Mutating a minibinder against a Comamonadaceae response regulator

The target is a response regulator transcription factor from Comamonadaceae, possibly just one domain of it.

Target sequence: MKQRVFLAEDLSRMRGLLVDLFSSTGDFQVVGTACTEQEAERWLASHGDEWDLAIIDLVLDEGSGTNVVKRARQKNYGGVVAVLASCVTENLREHCYALGADTVFDEAETGRFLLWLGKVGADLPAPPGPGARVLPAVRA

Starting binder, 68 residues: MSAREEMKKEIEELQKEFEETKDVENYKKKFEEFLKKFDPETADPDNFDLMEEAYQEVGRSIRKYEKQ

The two are predicted to dock like this:
């Protein structure tokens, strides 16, 4: 079963790696993309919970990635929301979790992010929604 | 001056310093110190919109500079 992926990110930053991973594994299907908050809101309004995984960069071309995290969780309690960020502090991680994110990766953690994606695509079940949130591996 | 106004001025001064020096590492370091003001357990939650806006402005400024 292919994981349906919504990408809200600066596509030029990570696009090649994600496209290569998705093409090589066959476990993912990109069902929507956005480079701005407005594009993401339009897509989420139209598609609701029609995605299994959202990959959201906090810094978008326009608007705020944190607003996209909130909208994604509002539309889909069962979907996995992964955040990409720079300048990640513990306070920022906790803020993202409060908005509905399941995991947050610093840009320096590209290897961990790609490894995590591989595990999600290899039959790991999606984490529960916000009411029964399961955090990723210990942050310390 | 309110605490919110002080934080907004702090970000404006940090952005001006970056525009003058183009020192990305210093900008990131000082912005990370700014982010410590927004502890979810202790900070005034009404100011988190300011944090989110600053994060976007700082992030876009760094990306624009590094793309040149």
């Amino acid at each position: 079963m292919k994981q349906r992926v919504f990408l809200a990110e600066d596509l030029s930053r990570m696009r090649g790696l994600l496209v290569d991973l998705f093409s090589s594994t066959g476990d993912f299907q990109v069902v929507g993309t956005a480079c701005t908050e407005q594009e993401a809101e339009r897509w989420l309004a139209s598609h609701g919970d029609e995605w299994d995984l959202a990959i959201i960069d906090l810094v978008l071309d326009e608007g705020s990635g944190t607003n996209v995290v909130k909208r994604a969780r509002q539309k889909n309690y069962g979907g996995v929301v992964a955040v990409l960020a720079s300048c990640v502090t513990e306070n920022l991680r906790e803020h993202c979790y409060a908005l509905g994110a399941d995991t947050v990766f610093d840009e320096a953690e590209t290897g961990r992010f790609l490894l995590w994606l591989g595990k999600v695509g290899a039959d790991l079940p999606a984490p529960p929604g916000p009411g029964a949130r399961v955090l990723p591996a210990v942050r310390a | 001056m309110s605490a919110r106004e002080e934080m907004k001025k702090e970000i404006e001064e940090l952005q001006k310093e970056f525009e003058e020096t183009k020192d990305v590492e210093n900008y990131k370091k000082k912005f990370e110190e700014f982010l410590k003001k927004f502890d979810p357990e202790t900070a005034d939650p009404d100011n988190f919109d300011l944090m989110e806006e600053a994060y976007q402005e700082v992030g876009r400024s760094i990306r624009k500079y590094e793309k040149q």

Every structure and change in binding here comes from prediction, not measurement.

Step 1. Put simply, Phe31Tyr with Arg63Glu is predicted to make this binder stick less tightly than the starting design. The variant has no reliable pose. Originally, the binder's Phe31 (helix 2) rests on target Cys87, while its Arg63 (helix 3) forms a salt bridge with target Asp57 and hydrogen-bonds to the Val59 backbone. Glutamate would repel Asp57, a plausible cause, though the tyrosine may contribute.

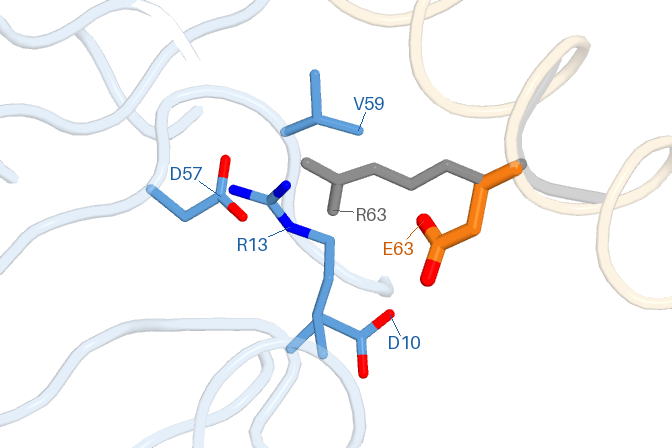
Arg63Glu overlaid on the earlier pose near Asp10, Arg13, Asp57 and Val59, with the old side chain gray, the new one orange and target residues blue. Each close-up shows one of several predicted models, with close polar atoms joined by dashes; some don't hold up in repeat predictions, and the text doesn't count them.

Step 2. Carrying Glu32Arg and Glu52Leu, the binder forms a far weaker predicted interaction than the current lead, still the starting design. There, Glu32 (helix 2) lies against target Cys87 and Thr89, and Glu52 (helix 3) hydrogen-bonds to target Thr66 and His95. One mutation reverses a charge and the other removes hydrogen-bonding ability. With no trustworthy pose, I can't divide the blame.

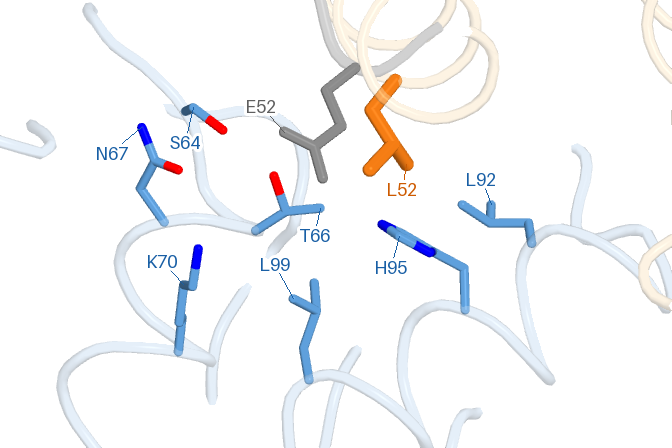
Glu52Leu with target residues including Thr66, Leu92 and His95.

Step 3. The Arg60Gln variant's computed binding roughly parallels the current lead, so the lead stays. Arg60, on helix 3, hydrogen-bonds to the target backbone at Leu60, Asp61 and Gly63. Glutamine keeps the bonds to Leu60 and Asp61, and the binder's Gln56 switches from target Leu58 to Gly63. That suggests this loop needs a hydrogen-bonding partner more than a positive charge.

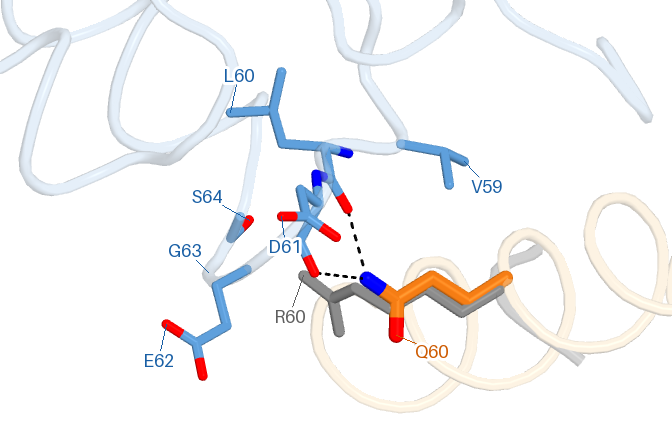
Arg60Gln beside target Leu60, Asp61, Glu62 and Gly63.

Step 4. The Phe31Ile variant should bind less tightly than the current lead, according to the prediction. The ring that leans on target Cys87 becomes a smaller, branched side chain, and the binder's placement turns uncertain. Both are hydrophobic, so shape may matter here, whether for touching the target or for supporting the binder's own fold.

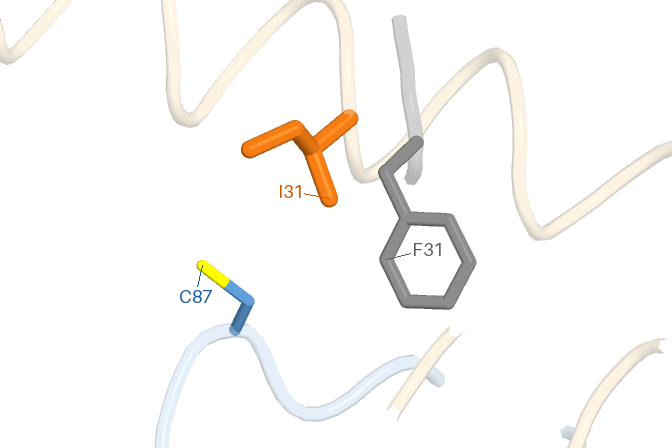
Phe31Ile near target Cys87.

Step 5. Quick pass on Gln56Leu with Lys67Arg: the pair seems to help predicted binding a great deal, and becomes the current lead. Both sit on helix 3. Gln56 hydrogen-bonds to the target's Leu58 backbone and touches Ser64, whereas leucine nestles against Val59 and Ser64. Lys67 forms a salt bridge with target Asp10, and arginine's broader charged tip reaches Asp61 too. The binder's Asp39 also gains hydrogen bonds to target Thr89 and the Glu90 backbone, while Lys28 and Pro40 lose their contacts. Better hydrophobic contact and charge pairing both make sense, but neither mutation can be credited alone.

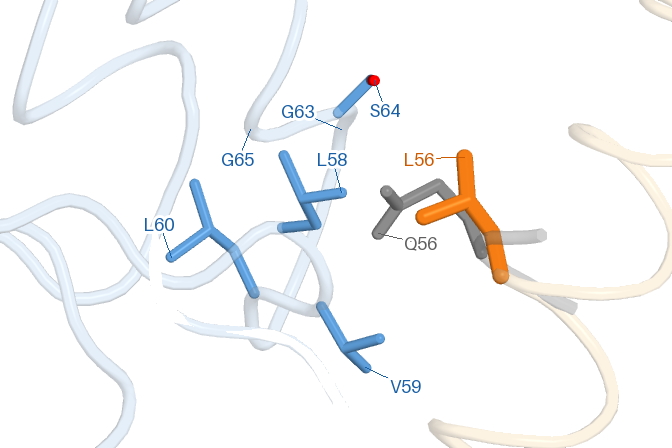
Gln56Leu among target Leu58, Val59, Gly63 and Ser64.

Step 6. Grafting Arg63Lys onto the current lead improves its modelled grip, and the lysine is carried forward. In this background, both side chains form salt bridges with target Asp10 and Asp57 and hydrogen-bond to the Val59 backbone, so the local contacts don't explain the gain. Farther away, the binder's Asp39 and Phe48 make new contacts with target Asn91. Perhaps the slimmer lysine lets the whole binder seat better.

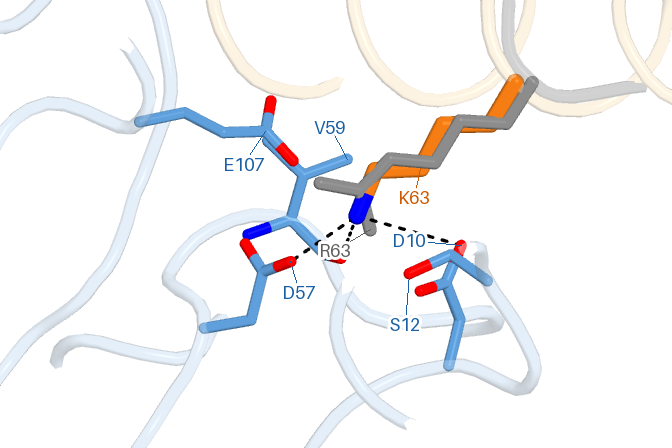
Arg63Lys with target Asp10, Asp57, Val59 and Glu107.

Step 7. Put simply, Phe48Tyr with Leu56Arg makes the binder stick far less tightly in the prediction, with no dependable pose. In the lead, Phe48 (helix 3) sits against target Asn91, Leu92 and His95, and Leu56 covers Val59. Both mutations add polarity where a nonpolar side chain meets the target. Burying a hydroxyl or a charge can be costly, so either could be responsible.

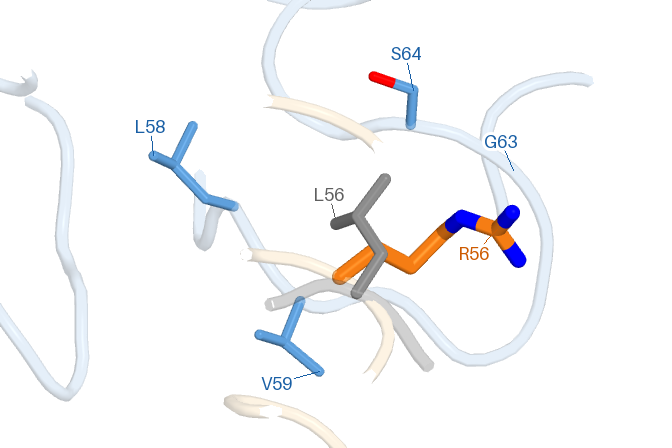
Leu56Arg near target Leu58, Val59, Gly63 and Ser64.

Step 8. Carrying Thr42Ser and Leu56Ala, the binder is expected to interact much more weakly than the current lead. Thr42, on helix 2, hydrogen-bonds to target Asn91, but serine makes no lasting contact. Alanine gives up leucine's hold on target Val59 and Ser64 and only grazes Gly63. The binder's Asp39 also lets go of Thr89 and Glu90. Trimming both side chains appears to loosen separate parts of the interface.

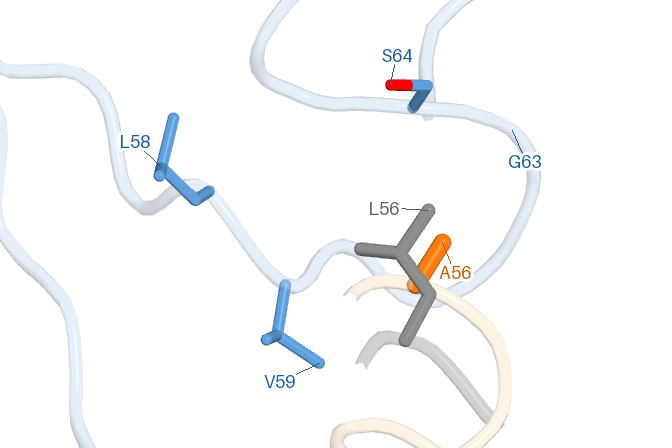
Leu56Ala near target Val59, Gly63 and Ser64.

Step 9. The Thr42Ser variant's predicted binding underperforms the current lead by a wide margin. Serine keeps the hydroxyl, yet only brushes target Asn91. The binder's Asp39, Phe48 and Tyr55 also lose contacts with target Glu90, Asn91 and Val59, respectively. My inference is that threonine's methyl group helps hold the local geometry. Since this mutation is so costly alone, step 8 says little about alanine at 56.

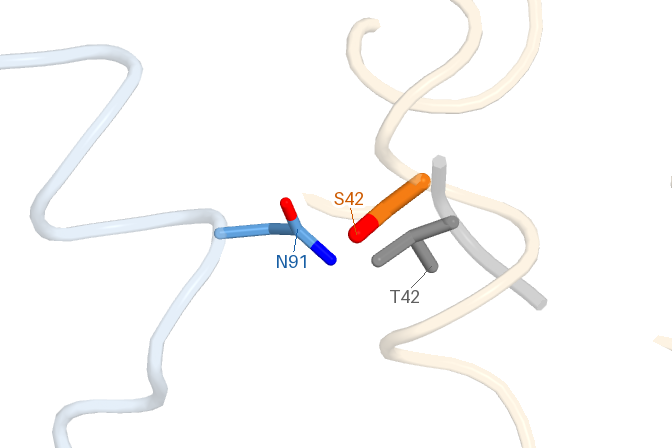
Thr42Ser beside target Asn91.

Step 10. The variant with Leu35Met and Phe48Tyr should, by the model, bind far less tightly than the current lead. Leu35 (helix 2) rests on target Thr89, while methionine just skims Cys87 and Thr89. Tyr48 gains a hydrogen bond to target His95 but loses phenylalanine's contacts with Asn91 and Leu92. Hydrogen bonds from the binder's Asp39 and Thr42 to Asn91 go too. The new bond apparently can't pay for these losses, whichever mutation causes them.

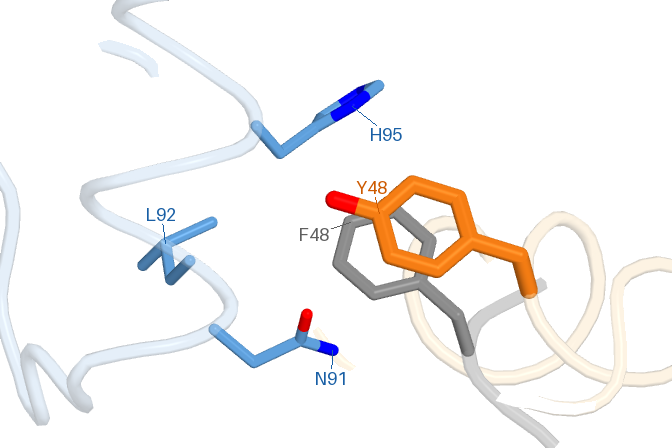
Phe48Tyr with target Asn91, Leu92 and His95.

Step 11. Quick pass on Phe48Tyr with Tyr55Lys: this seems to hurt predicted binding badly, leaving the pose unresolved. In the lead, Tyr55 (helix 3) lies among target Leu58, Val59, Ser86 and Leu92 and hydrogen-bonds to the Ser86 backbone. Lysine would put a flexible, charged chain in that largely hydrophobic spot. Still, every variant with Tyr48 has fared poorly, so lysine isn't the only suspect.

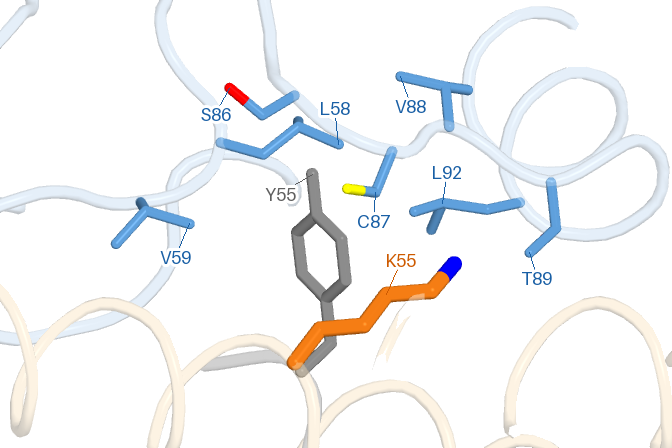
Tyr55Lys overlaid on the earlier pose near target Leu58, Val59, Ser86 and Leu92.

Step 12. Grafting Ala43Lys and Lys63Pro onto the current lead greatly loosens its computed grip. Ala43 (helix 2) hardly reaches target Asn91, and lysine there finds no steady partner. Proline loses Lys63's salt bridges to target Asp10 and Asp57 and its bond to the Val59 backbone. The pose shifts, and the binder's Arg67 releases Asp10 as well. Proline is the likelier culprit, since it removes the charge and tends to disrupt helices.

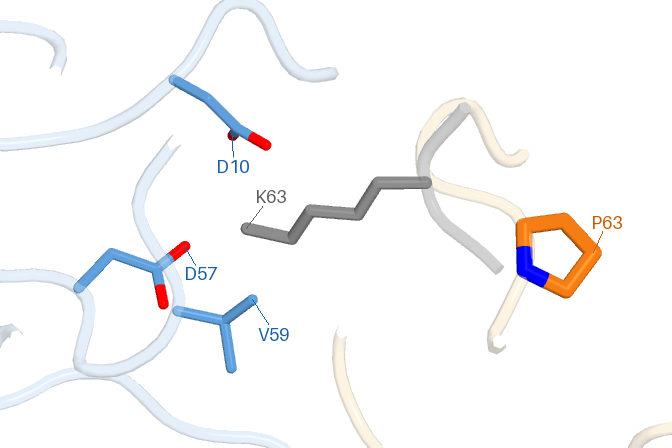
Lys63Pro near target Asp10, Asp57 and Val59.

Step 13. Put simply, Leu35Arg with Lys63Tyr is predicted to make the binder stick much less tightly. No convincing pose emerges, so the explanation rests on the lead's contacts. Arginine brings a long, charged chain to where leucine meets target Thr89, and tyrosine offers a bulky, neutral ring to Asp10 and Asp57, which lysine pairs with by charge. Either could be a poor fit.

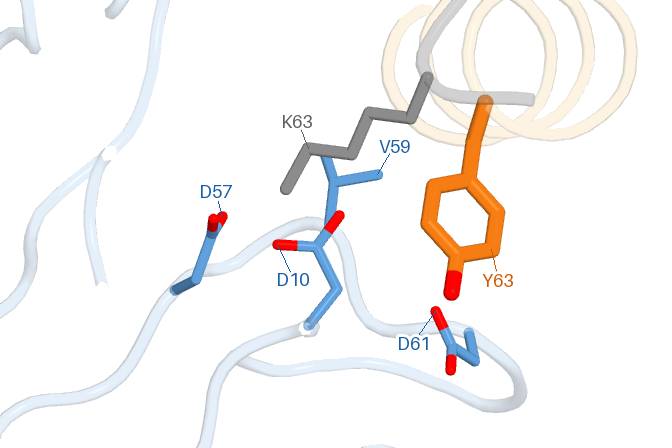
Lys63Tyr overlaid on the earlier pose near target Asp10, Asp57, Val59 and Asp61.

Step 14. Carrying Tyr55Phe and Lys63Arg, the binder forms a modelled interaction far weaker than that of the current lead, and its position is unclear. Phenylalanine keeps the ring but lacks the hydroxyl to bond with the target's Ser86 backbone. Arginine keeps the charge facing Asp10 and Asp57 but undoes step 6. That reversal probably explains part of the drop, and the missing hydroxyl may add to it.

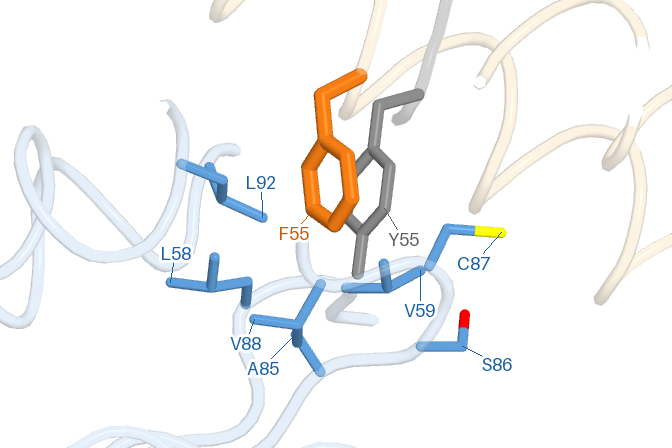
Tyr55Phe among target Leu58, Val59, Ser86 and Leu92.

Step 15. The Glu19Arg variant's expected binding is about level with the current lead, which is retained. Position 19 is on helix 1, and neither side chain makes steady contact with the target. Even a charge reversal seems to matter little this far from the interface.

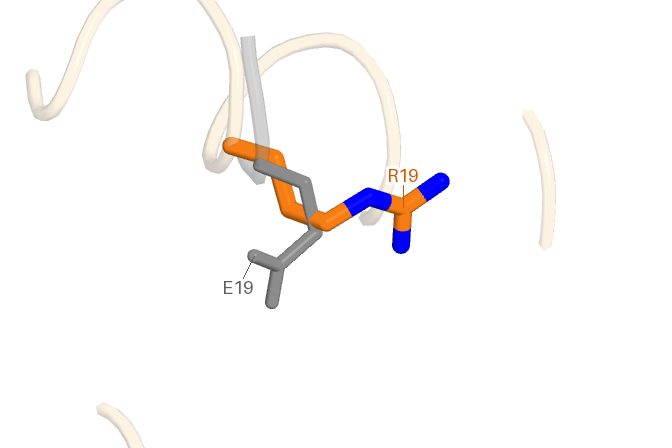
Glu19Arg, with no target residue close enough to be drawn.

Step 16. The Glu32Asp variant should bind far less tightly than the current lead, going by the prediction, and it has no settled pose. Glu32 lies against target Cys87. Aspartate has the same charge but is one methylene shorter and less comfortable in a helix. Lost reach or a less stable helix 2 could explain it, though that modest contact hardly accounts for such a large drop.

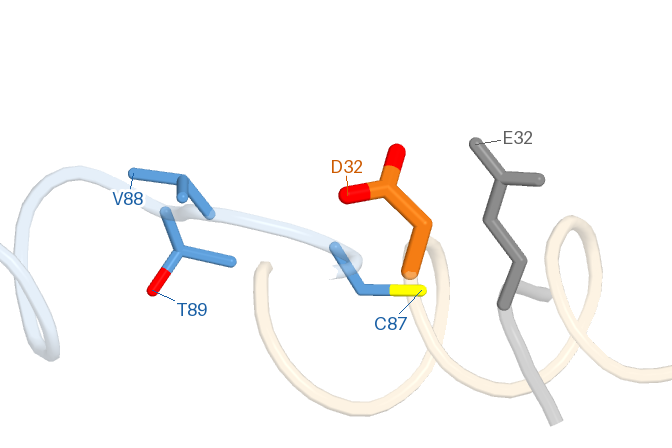
Glu32Asp near target Cys87, Val88 and Thr89.

Step 17. Quick pass on Leu14Ile with Glu52Leu: they seem to help predicted binding, and both join the current lead. Position 14, on helix 1, has no steady target contact before or after. At 52, a hydrogen bond to target Thr66 gives way to nonpolar contact with the same residue, and the binder's Arg60 now leans on Val59. Leu52 is the more direct explanation, but Ile14 could act through the fold. Glu52Leu also appears in step 2, so the loss there may reflect Glu32Arg or the different background.

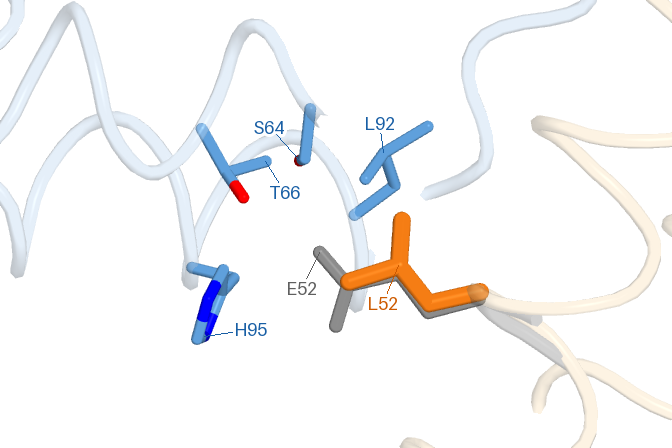
Glu52Leu with target Ser64, Thr66, Leu92 and His95.

Step 18. Grafting Leu56Met and Lys63Arg onto the current lead sharply loosens its predicted grip, with no credible pose. In this lead, Leu56 sits against target Val59 and Ser64, and Lys63 forms salt bridges with Asp10, Asp57 and Glu107. Methionine is longer and floppier than leucine, and arginine may fit that acidic cluster less neatly. This agrees with steps 6 and 14, though methionine's share is unknown.

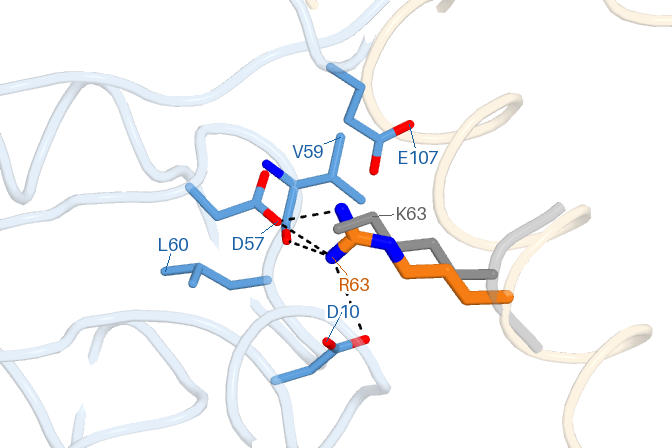
Lys63Arg with target Asp10, Asp57, Val59 and Glu107.

The best design overall comes from step 17 and carries Leu14Ile, Glu52Leu, Gln56Leu, Arg63Lys and Lys67Arg. It is predicted to bind far better than the starting design, with a confidently modelled interface.

Final sequence: MSAREEMKKEIEEIQKEFEETKDVENYKKKFEEFLKKFDPETADPDNFDLMLEAYLEVGRSIKKYERQ

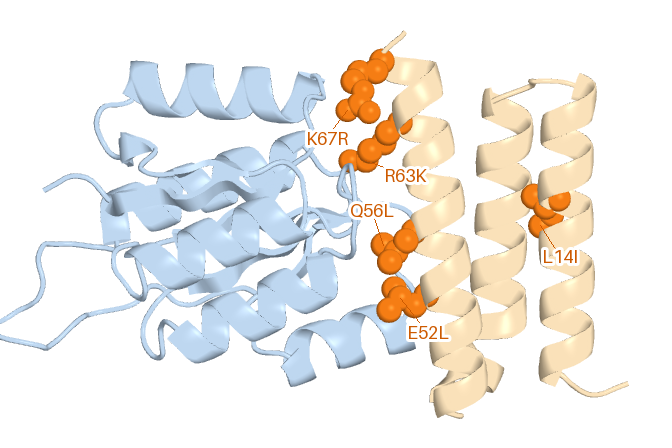
The whole final complex, with the target pale blue, the binder pale orange and side chains that differ from the start as orange spheres.

So what does this target want? At its acidic patch, the predictions favor positive charge on helix 3: lysine rather than arginine at 63, facing target Asp10, Asp57 and Glu107, and arginine at 67, facing Asp10 and Asp61. Binder position 60 seems to need a hydrogen-bond donor for the neighboring loop backbone, with arginine and glutamine about equal.

Further along that helix, they favor largely hydrophobic side chains: Phe48 against target Asn91, Leu92 and His95, Leu52 against Thr66, Leu56 against Val59, and Tyr55 among Leu58, Val59 and Leu92, with its hydroxyl available to Ser86. These preferences, like that for Arg67, come from paired mutations, so hold each loosely.

On helix 2, the predictions favor keeping Glu32 against target Cys87, the polar Asp39 against Thr89, Glu90 and Asn91, and Thr42 bonded to Asn91. Phe31 and, more tentatively, Leu35 also look worth keeping. They argue against removing the positive charge at 63, adding polarity at 48 or 56, and assuming a conservative swap is safe: Thr42Ser and Glu32Asp are each enough to cause a large predicted loss.